# Editing a nanobody against Nocardia EspG

The target was the ESX secretion-associated protein EspG from Nocardia.

Target sequence: MNRTWRFTDIEFFVLWDSLREGPLPPPLVFTSRTPLHDDFVRELVETQDALRSRVDSSFDEVLEVLLHPDIKIVVDGWDGADADDPKRCVRQYAARRGDRGYVVTQLPGETIWHSGGFVITETEAIALADAVVAALPEAEPGRQSGIVLADADGGDELDYSYGRSAVADSFEESAPGRAARFLRAPAVTIGTIAVVQGWSRFGPRGIVRREIGWRDIEDDGRYAIAPDTSSAVVGVTPDRLRTMINTEIAVVVGAIKDERI

Starting nanobody, numbered sequentially along the chain: QWQLVESGGGLVQAGGSLRLSCTASGFIYFFHVSGWYRQTAGNEREWVAFIDVDGDTNYADSVEGRFTISRDNAKNTVYLQMNSLKPEDTAVYYCAAALGGPSSLRRKKYWGQGTPVTVSS

Co-folded model of the target and the binder:
Amino acid sequence: MNRTWRFTDIEFFVLWDSLREGPLPPPLVFTSRTPLHDDFVRELVETQDALRSRVDSSFDEVLEVLLHPDIKIVVDGWDGADADDPKRCVRQYAARRGDRGYVVTQLPGETIWHSGGFVITETEAIALADAVVAALPEAEPGRQSGIVLADADGGDELDYSYGRSAVADSFEESAPGRAARFLRAPAVTIGTIAVVQGWSRFGPRGIVRREIGWRDIEDDGRYAIAPDTSSAVVGVTPDRLRTMINTEIAVVVGAIKDERI
Amino acid sequence: QWQLVESGGGLVQAGGSLRLSCTASGFIYFFHVSGWYRQTAGNEREWVAFIDVDGDTNYADSVEGRFTISRDNAKNTVYLQMNSLKPEDTAVYYCAAALGGPSSLRRKKYWGQGTPVTVSS
């Protein structure tokens, strides 16, 4: 049985902040429920003191992998009808290094800015995709076929205002009306699964990032879209989604190996 | 309840410098991506720069080399240092921020009120 840890929002924030000032890693969020700054500072100190008795030095190894992974997987999903509704938010930060891996799952809070707590699950590095998929909400595979989305970009530019993901760029109406109807279909969840190189000897511009788009279509099921410009939208079982994620992990592993040469 | 508050705009002569600030007020919270946009009269807002949680930055071609974005997490503040200003940089500058990864930014951004910058020739 793999180890599991459970923390409140402020407990995990304190653990993370003690090693790296600033925000939690995307897609994880923390917002204080304590309105006065001096009270919040006291709460941080009290939380840190309480954690000393619960968390031994073996957890430092977990935090080291989370801070400095070779490969990370970022899962960011939101309600297709109302992106501000926290109930269907899906947020995971998964990391591996060497033979160890961890998946941090955020529990929904009262808003999309708040966390209901964090669950960390240990896994073998080779099973990271399995653990990520196991932590997703259950969904049937989508039943439609023959949906092909046009994609005008290769995913090379980083422009948050312009829509640079394969999912966003695939919304062109020039494809058959089937693609347009798919993108307008009511979705329970819309999201991305990004496989990201942890660091690069060439700096931030050397980081390889591979995105899989996903949608859970109401009264239908789960679909995924690989980062290929010619990839079809495919209905996915858990097995198929694991295979898609592992394919992208292999691309990132190849990039890491190429840097060594 | 909370808001992004810009400051630092104003009138400056060509070749001059300004430093814009954007601070999140209200609650203590953390955005994963922060950036600057600008808008001239009659045009859509155009992207200028962004910075993510890891400190990675990117710039529009029109400002690269002249503008620098930076972040002070302790103050929950993002800065835009604007050097070698030109009359075409005249615009209202807006701070923007988001939670989550890049796809979340395209779906949901949170905006400040804007701070005007005028660069005289």

Nothing here was measured; every structure and outcome is a computed prediction.

## Design 1

Introduced together into the binder, tyrosine 29 to alanine, phenylalanine 30 to histidine, arginine 106 to threonine and tyrosine 110 to tryptophan were a predicted setback for binding. Ala29 still met target Thr31, His30 kept target Phe13 and Pro23, and Trp110 stayed against target Trp113. Thr106 lost a faint contact with target Tyr160. Shrinking Tyr29 may have buried less surface, but the contacts revealed no clear cause. The starting nanobody remained the working design.

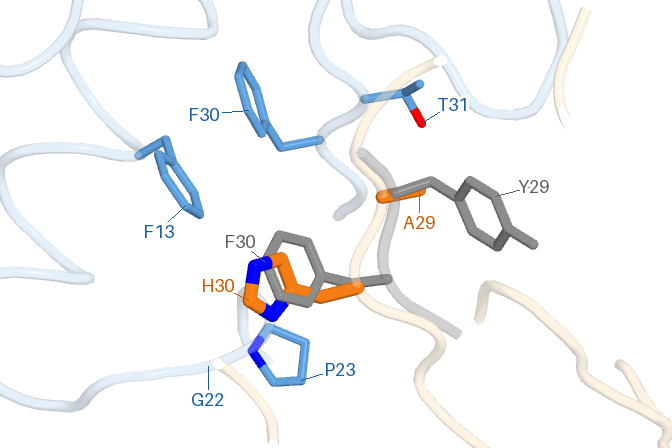
Phenylalanine 30 to histidine and tyrosine 29 to alanine, with old side chains gray, new ones orange, and target residues including Phe13, Pro23 and Thr31 blue. Dashes in these pictures mark polar contacts in a single prediction; the text follows the consensus of the predictions, so the two can differ.

## Design 2

With glycine 101 to histidine and lysine 108 to tyrosine in place, the binder was predicted to hold the target more loosely. His101 gained a hydrogen bond to target Arg209, while position 108 traded a salt bridge with target Asp84 for contact with target Ile112, and the pose shifted. The lost charge pair may have outweighed the gains. Neither edit was kept.

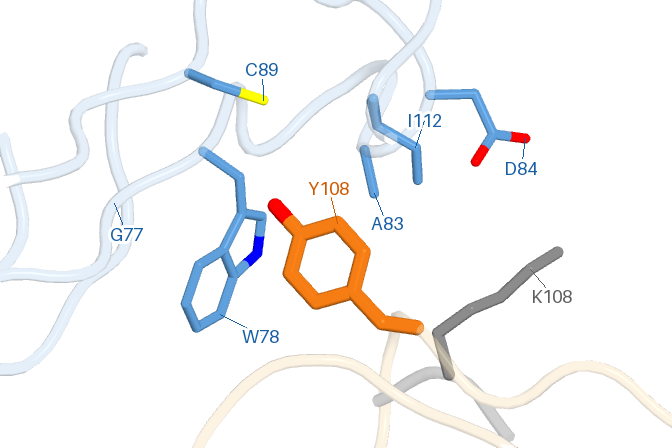
Lysine 108 to tyrosine, with target Trp78, Asp84 and Ile112.

## Design 3

The mutant carrying phenylalanine 30 to tyrosine, valine 33 to isoleucine, arginine 107 to lysine and lysine 108 to tyrosine was expected to bind far less avidly than the working design. Previously, Phe30 had rested on target Phe13 and Pro23, Arg107 on target Trp78, and Lys108 had paired with target Asp84. The mutant could not be placed reliably, so its contacts offered no explanation, and it was dropped.

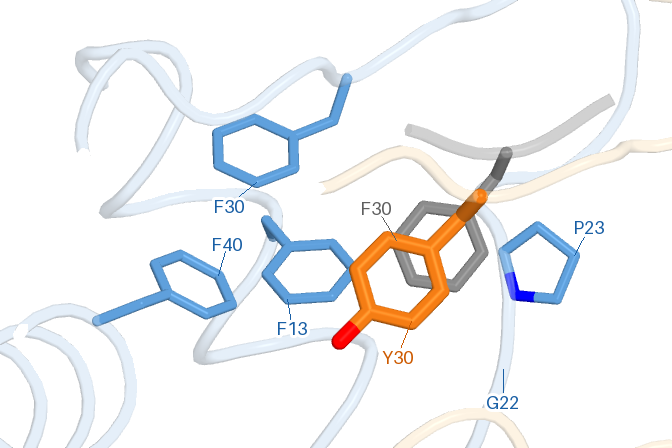
Phenylalanine 30 to tyrosine, with target Phe13, Gly22 and Pro23.

## Design 4

When phenylalanine 27 to leucine, valine 53 to isoleucine, aspartate 56 to tryptophan and arginine 107 to alanine were introduced, predicted binding held steady. In a shifted pose, Leu27 settled against target Thr31 and Ile53 kept target Pro23 and Pro26. Contacts from position 56 to target Pro204 and from 107 to target Trp78 faded, and binder Asp54 lost its salt bridge with target Arg20. Gains and losses may have cancelled, and the working design stayed unchanged.

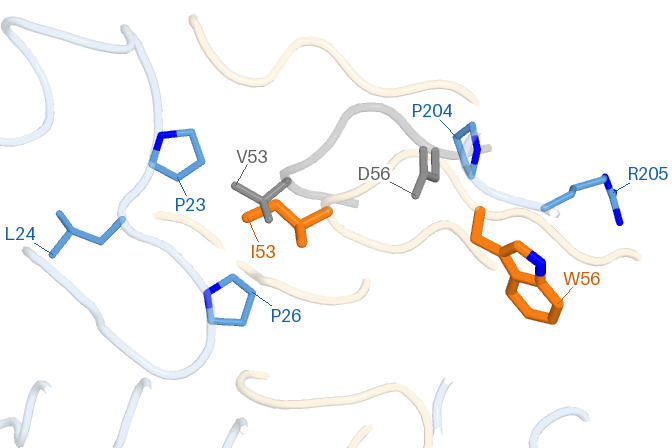
Valine 53 to isoleucine and aspartate 56 to tryptophan, with target Pro23, Pro26 and Pro204.

## Design 5

Leucine 99 to glycine with serine 103 to threonine was predicted to leave the binder far less able to bind. Leu99 had lain against target Val29 and Trp113, whereas Ser103 only grazed target Glu211. Glycine removes a hydrophobic side chain and loosens the backbone, a plausible cost, but no dependable pose emerged and threonine could also have contributed. Both edits were discarded.

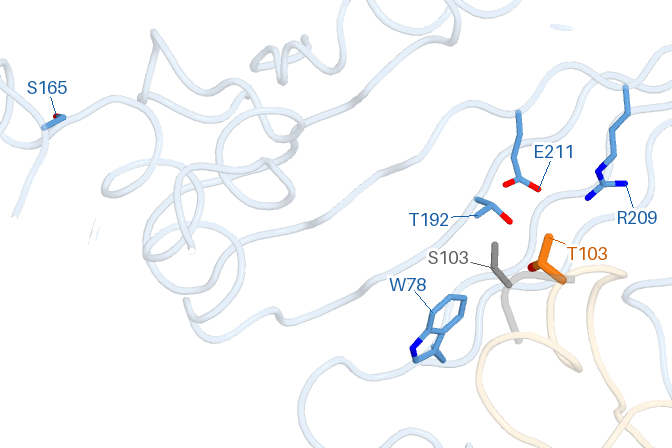
Serine 103 to threonine, with target Trp78, Thr192 and Glu211.

## Design 6

In this binder, proline 102 to asparagine and serine 104 to histidine were a neutral change for modelled binding. Asn102 brushed target Arg209 and Glu211, where proline had made no lasting contact, and His104 lost serine's light touch on target Asp76. Exchanging such marginal contacts apparently mattered little, and neither edit was carried forward.

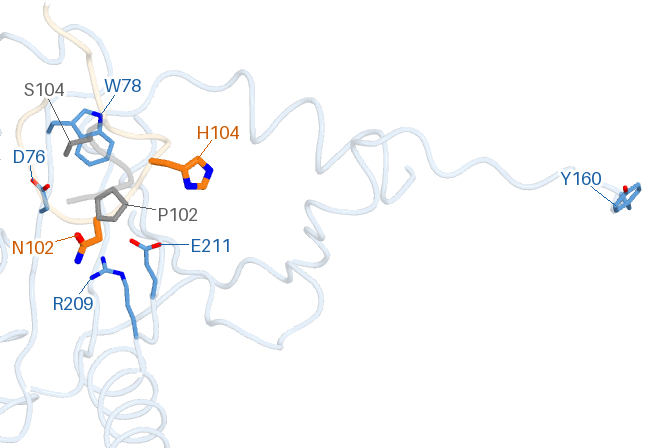
Proline 102 to asparagine and serine 104 to histidine, with target Asp76, Arg209 and Glu211.

## Design 7

Once isoleucine 28 to threonine, valine 53 to alanine, proline 102 to arginine and leucine 105 to phenylalanine were made, the binder was predicted to bind more tightly. Position 28 gave up target Phe40 and a backbone hydrogen bond with target Ser32 to lie against target Thr31. Ala53 kept target Pro26 but not Pro23, and position 105 still had no steady partner.

Arg102 settled against target Arg209. Like charges repel, but flat arginine groups can stack, especially near acidic residues, and binder Asp52 now formed a salt bridge with that same target arginine. Binder His32 also gained a hydrogen bond to the backbone of target Leu24, while binder Asp54 lost target Arg20. No single edit could be credited, and all four entered the working design.

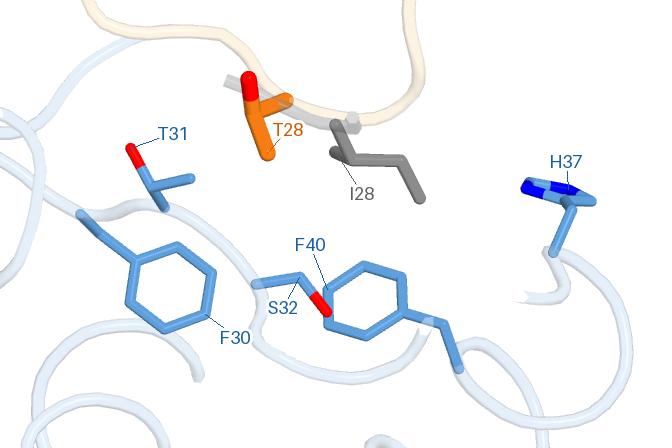
Isoleucine 28 to threonine, with target Thr31, Ser32 and Phe40.

## Design 8

The mutant combining threonine 28 to isoleucine, histidine 32 to tyrosine, serine 103 to glycine and phenylalanine 105 to leucine was expected to bind far less avidly than the working design. Tyr32 kept the hydrogen bond to the backbone of target Leu28 but lost the one to Leu24. Gly103 lacked the hydroxyl that had bonded to target Thr192, and binder Ser104 and Arg106 lost their links to target Asp76 and Glu211, respectively. Contacts at 28 and 105 were unchanged, so these polar losses seemed the likelier cause. The edits were dropped.

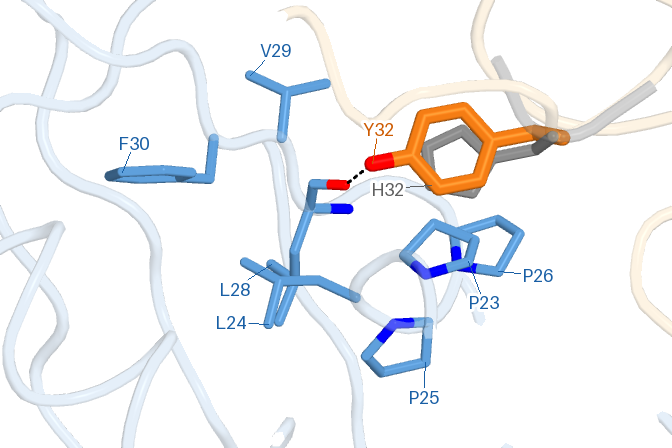
Histidine 32 to tyrosine, with target Leu24, Pro26, Leu28 and Val29.

## Design 9

When histidine 32 to tryptophan and aspartate 56 to isoleucine were introduced, predicted binding declined. Trp32 touched target Pro23 and Pro26 but made none of histidine's hydrogen bonds to the target backbone. Ile56 lost aspartate's salt bridge with target Arg209 and only skimmed target Pro204 and Ile207. Hydrophobic bulk seemed a poor substitute for these polar contacts, and the working design stood.

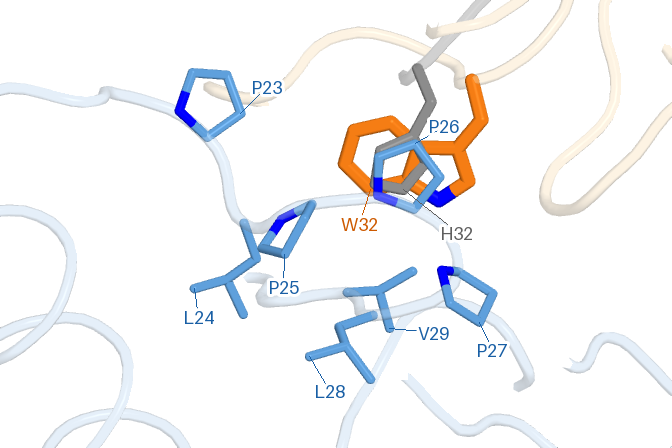
Histidine 32 to tryptophan, with target Pro23, Leu24, Pro26 and Leu28.

## Design 10

Introduced as a pair, threonine 57 to alanine and asparagine 58 to aspartate were a predicted improvement for binding. Thr57 had only grazed target Arg205, and neither new residue contacted the target consistently. Binder Tyr29 even lost target Gly22 and Pro23, and binder Phe30 lost target Trp113. The contacts did not explain the gain, but both edits joined the working design.

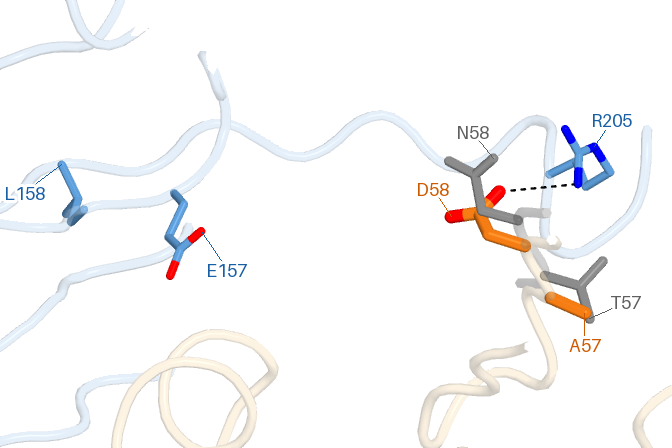
Threonine 57 to alanine and asparagine 58 to aspartate, with target Glu157, Leu158 and Arg205.

## Design 11

With arginine 102 to asparagine and arginine 107 to serine in place, the modelled binder bound more loosely. Position 102 exchanged packing against target Arg209 for a backbone hydrogen bond to it, Ser107 no longer reached target Trp78, and the pose moved. The shorter side chains probably covered these large residues less well, although alanine at 107 had been tolerated among the edits of design 4. Neither edit was kept.

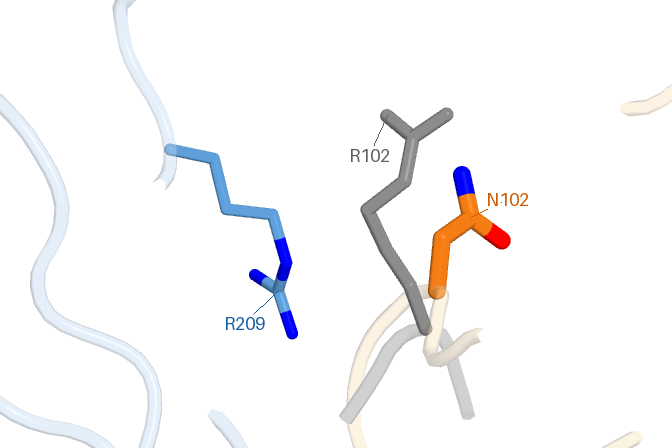
Arginine 102 to asparagine, with target Arg209.

## Design 12

The mutant with alanine 57 to tryptophan and arginine 107 to proline was expected to bind less avidly than the working design. Trp57 found no steady partner, and Pro107 still met target Trp78. Elsewhere, binder His32 lost target Pro23 and its hydrogen bond to target Leu24, and binder Asp54 lost target Ile207. The cost may thus have been indirect, despite a new salt bridge from binder Glu64 to target Arg205. The pair was set aside.

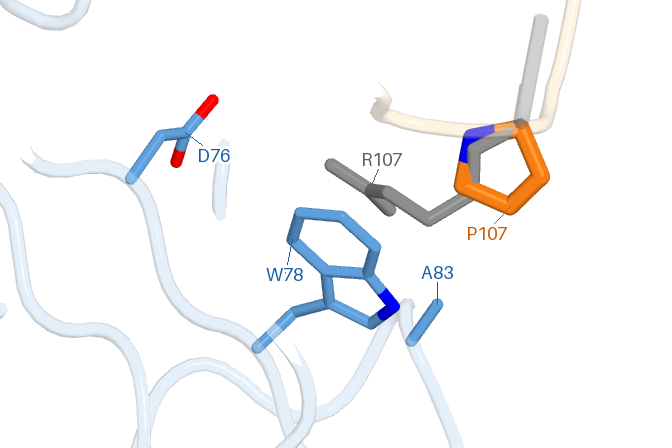
Arginine 107 to proline, with target Asp76, Trp78 and Ala83.

## Design 13

When phenylalanine 30 to glycine and aspartate 56 to glutamine were introduced, computed binding improved. Gln56 gave up the salt bridge with target Arg209 but lay against target Pro204 and Ile207 and hydrogen-bonded to their backbones. Glutamine reaches farther than aspartate and can donate hydrogen bonds, which may have suited this exposed backbone.

Gly30 lost target Pro23, while binder Phe27 gained target His37 and Phe40, and binder Thr28 bonded to target Thr31. Removing the ring perhaps let this loop, CDR1, resettle. Both edits passed into the working design, their separate contributions unknown.

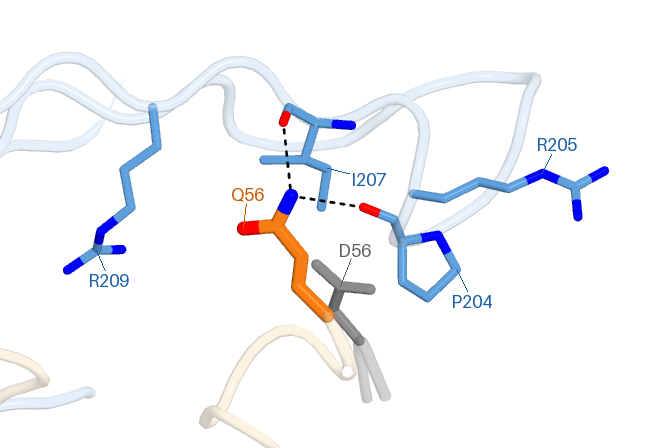
Aspartate 56 to glutamine, with target Pro204, Ile207 and Arg209.

## Design 14

Phenylalanine 50 to tyrosine with arginine 102 to serine was predicted to leave the binder far less able to bind. Ser102 scarcely reached target Arg209, and binder Gln56 lost its packing against target Ile207. This again suggested a role for the long arginine, although position 50, without a steady target contact before or after, could have acted indirectly. The edits were not kept.

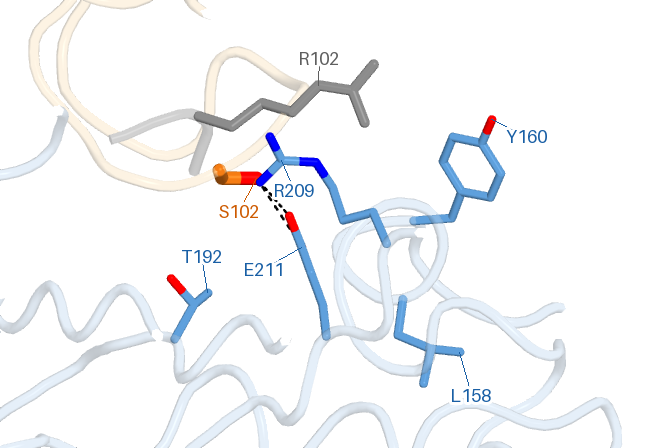
Arginine 102 to serine, with target Thr192, Arg209 and Glu211.

## What the target wanted from a binder

Design 13 was the best overall, with a confidently modelled interface and far better predicted binding than the start.

Final sequence: QWQLVESGGGLVQAGGSLRLSCTASGFTYGFHVSGWYRQTAGNEREWVAFIDADGQADYADSVEGRFTISRDNAKNTVYLQMNSLKPEDTAVYYCAAALGGRSSFRRKKYWGQGTPVTVSS

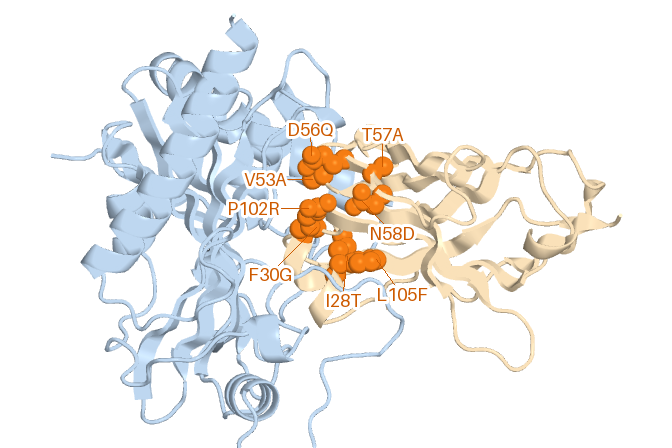
The whole final complex, with the target pale blue, the binder pale orange and side chains that differ from the start as orange spheres.

Because edits always came in groups, preferences at single positions remained inferences. In CDR1, the predictions favored a compact, hydrogen-bonding histidine at 32, beside target Pro26 and Pro27 and bonded to the backbone of target Leu28. Aromatic Phe27 and Tyr29 met target Phe40 and Phe13, respectively, while binder position 30 needed no ring. In CDR2, they favored a neutral amide at 56 for the backbone of target Pro204 and Ile207, alongside binder Ala53, Ala57 and Asp58.

In CDR3, they favored hydrophobic Leu99 against target Ile112 and Trp113, long Arg102 against target Arg209, small hydroxyl side chains at 103 and 104 for target Thr192 and Asp76, and positive Lys108 opposite target Asp84. The predictions argued against larger rings at 32, glycine at 99, shortening Arg102, replacing Ser103 and putting tyrosine at 108.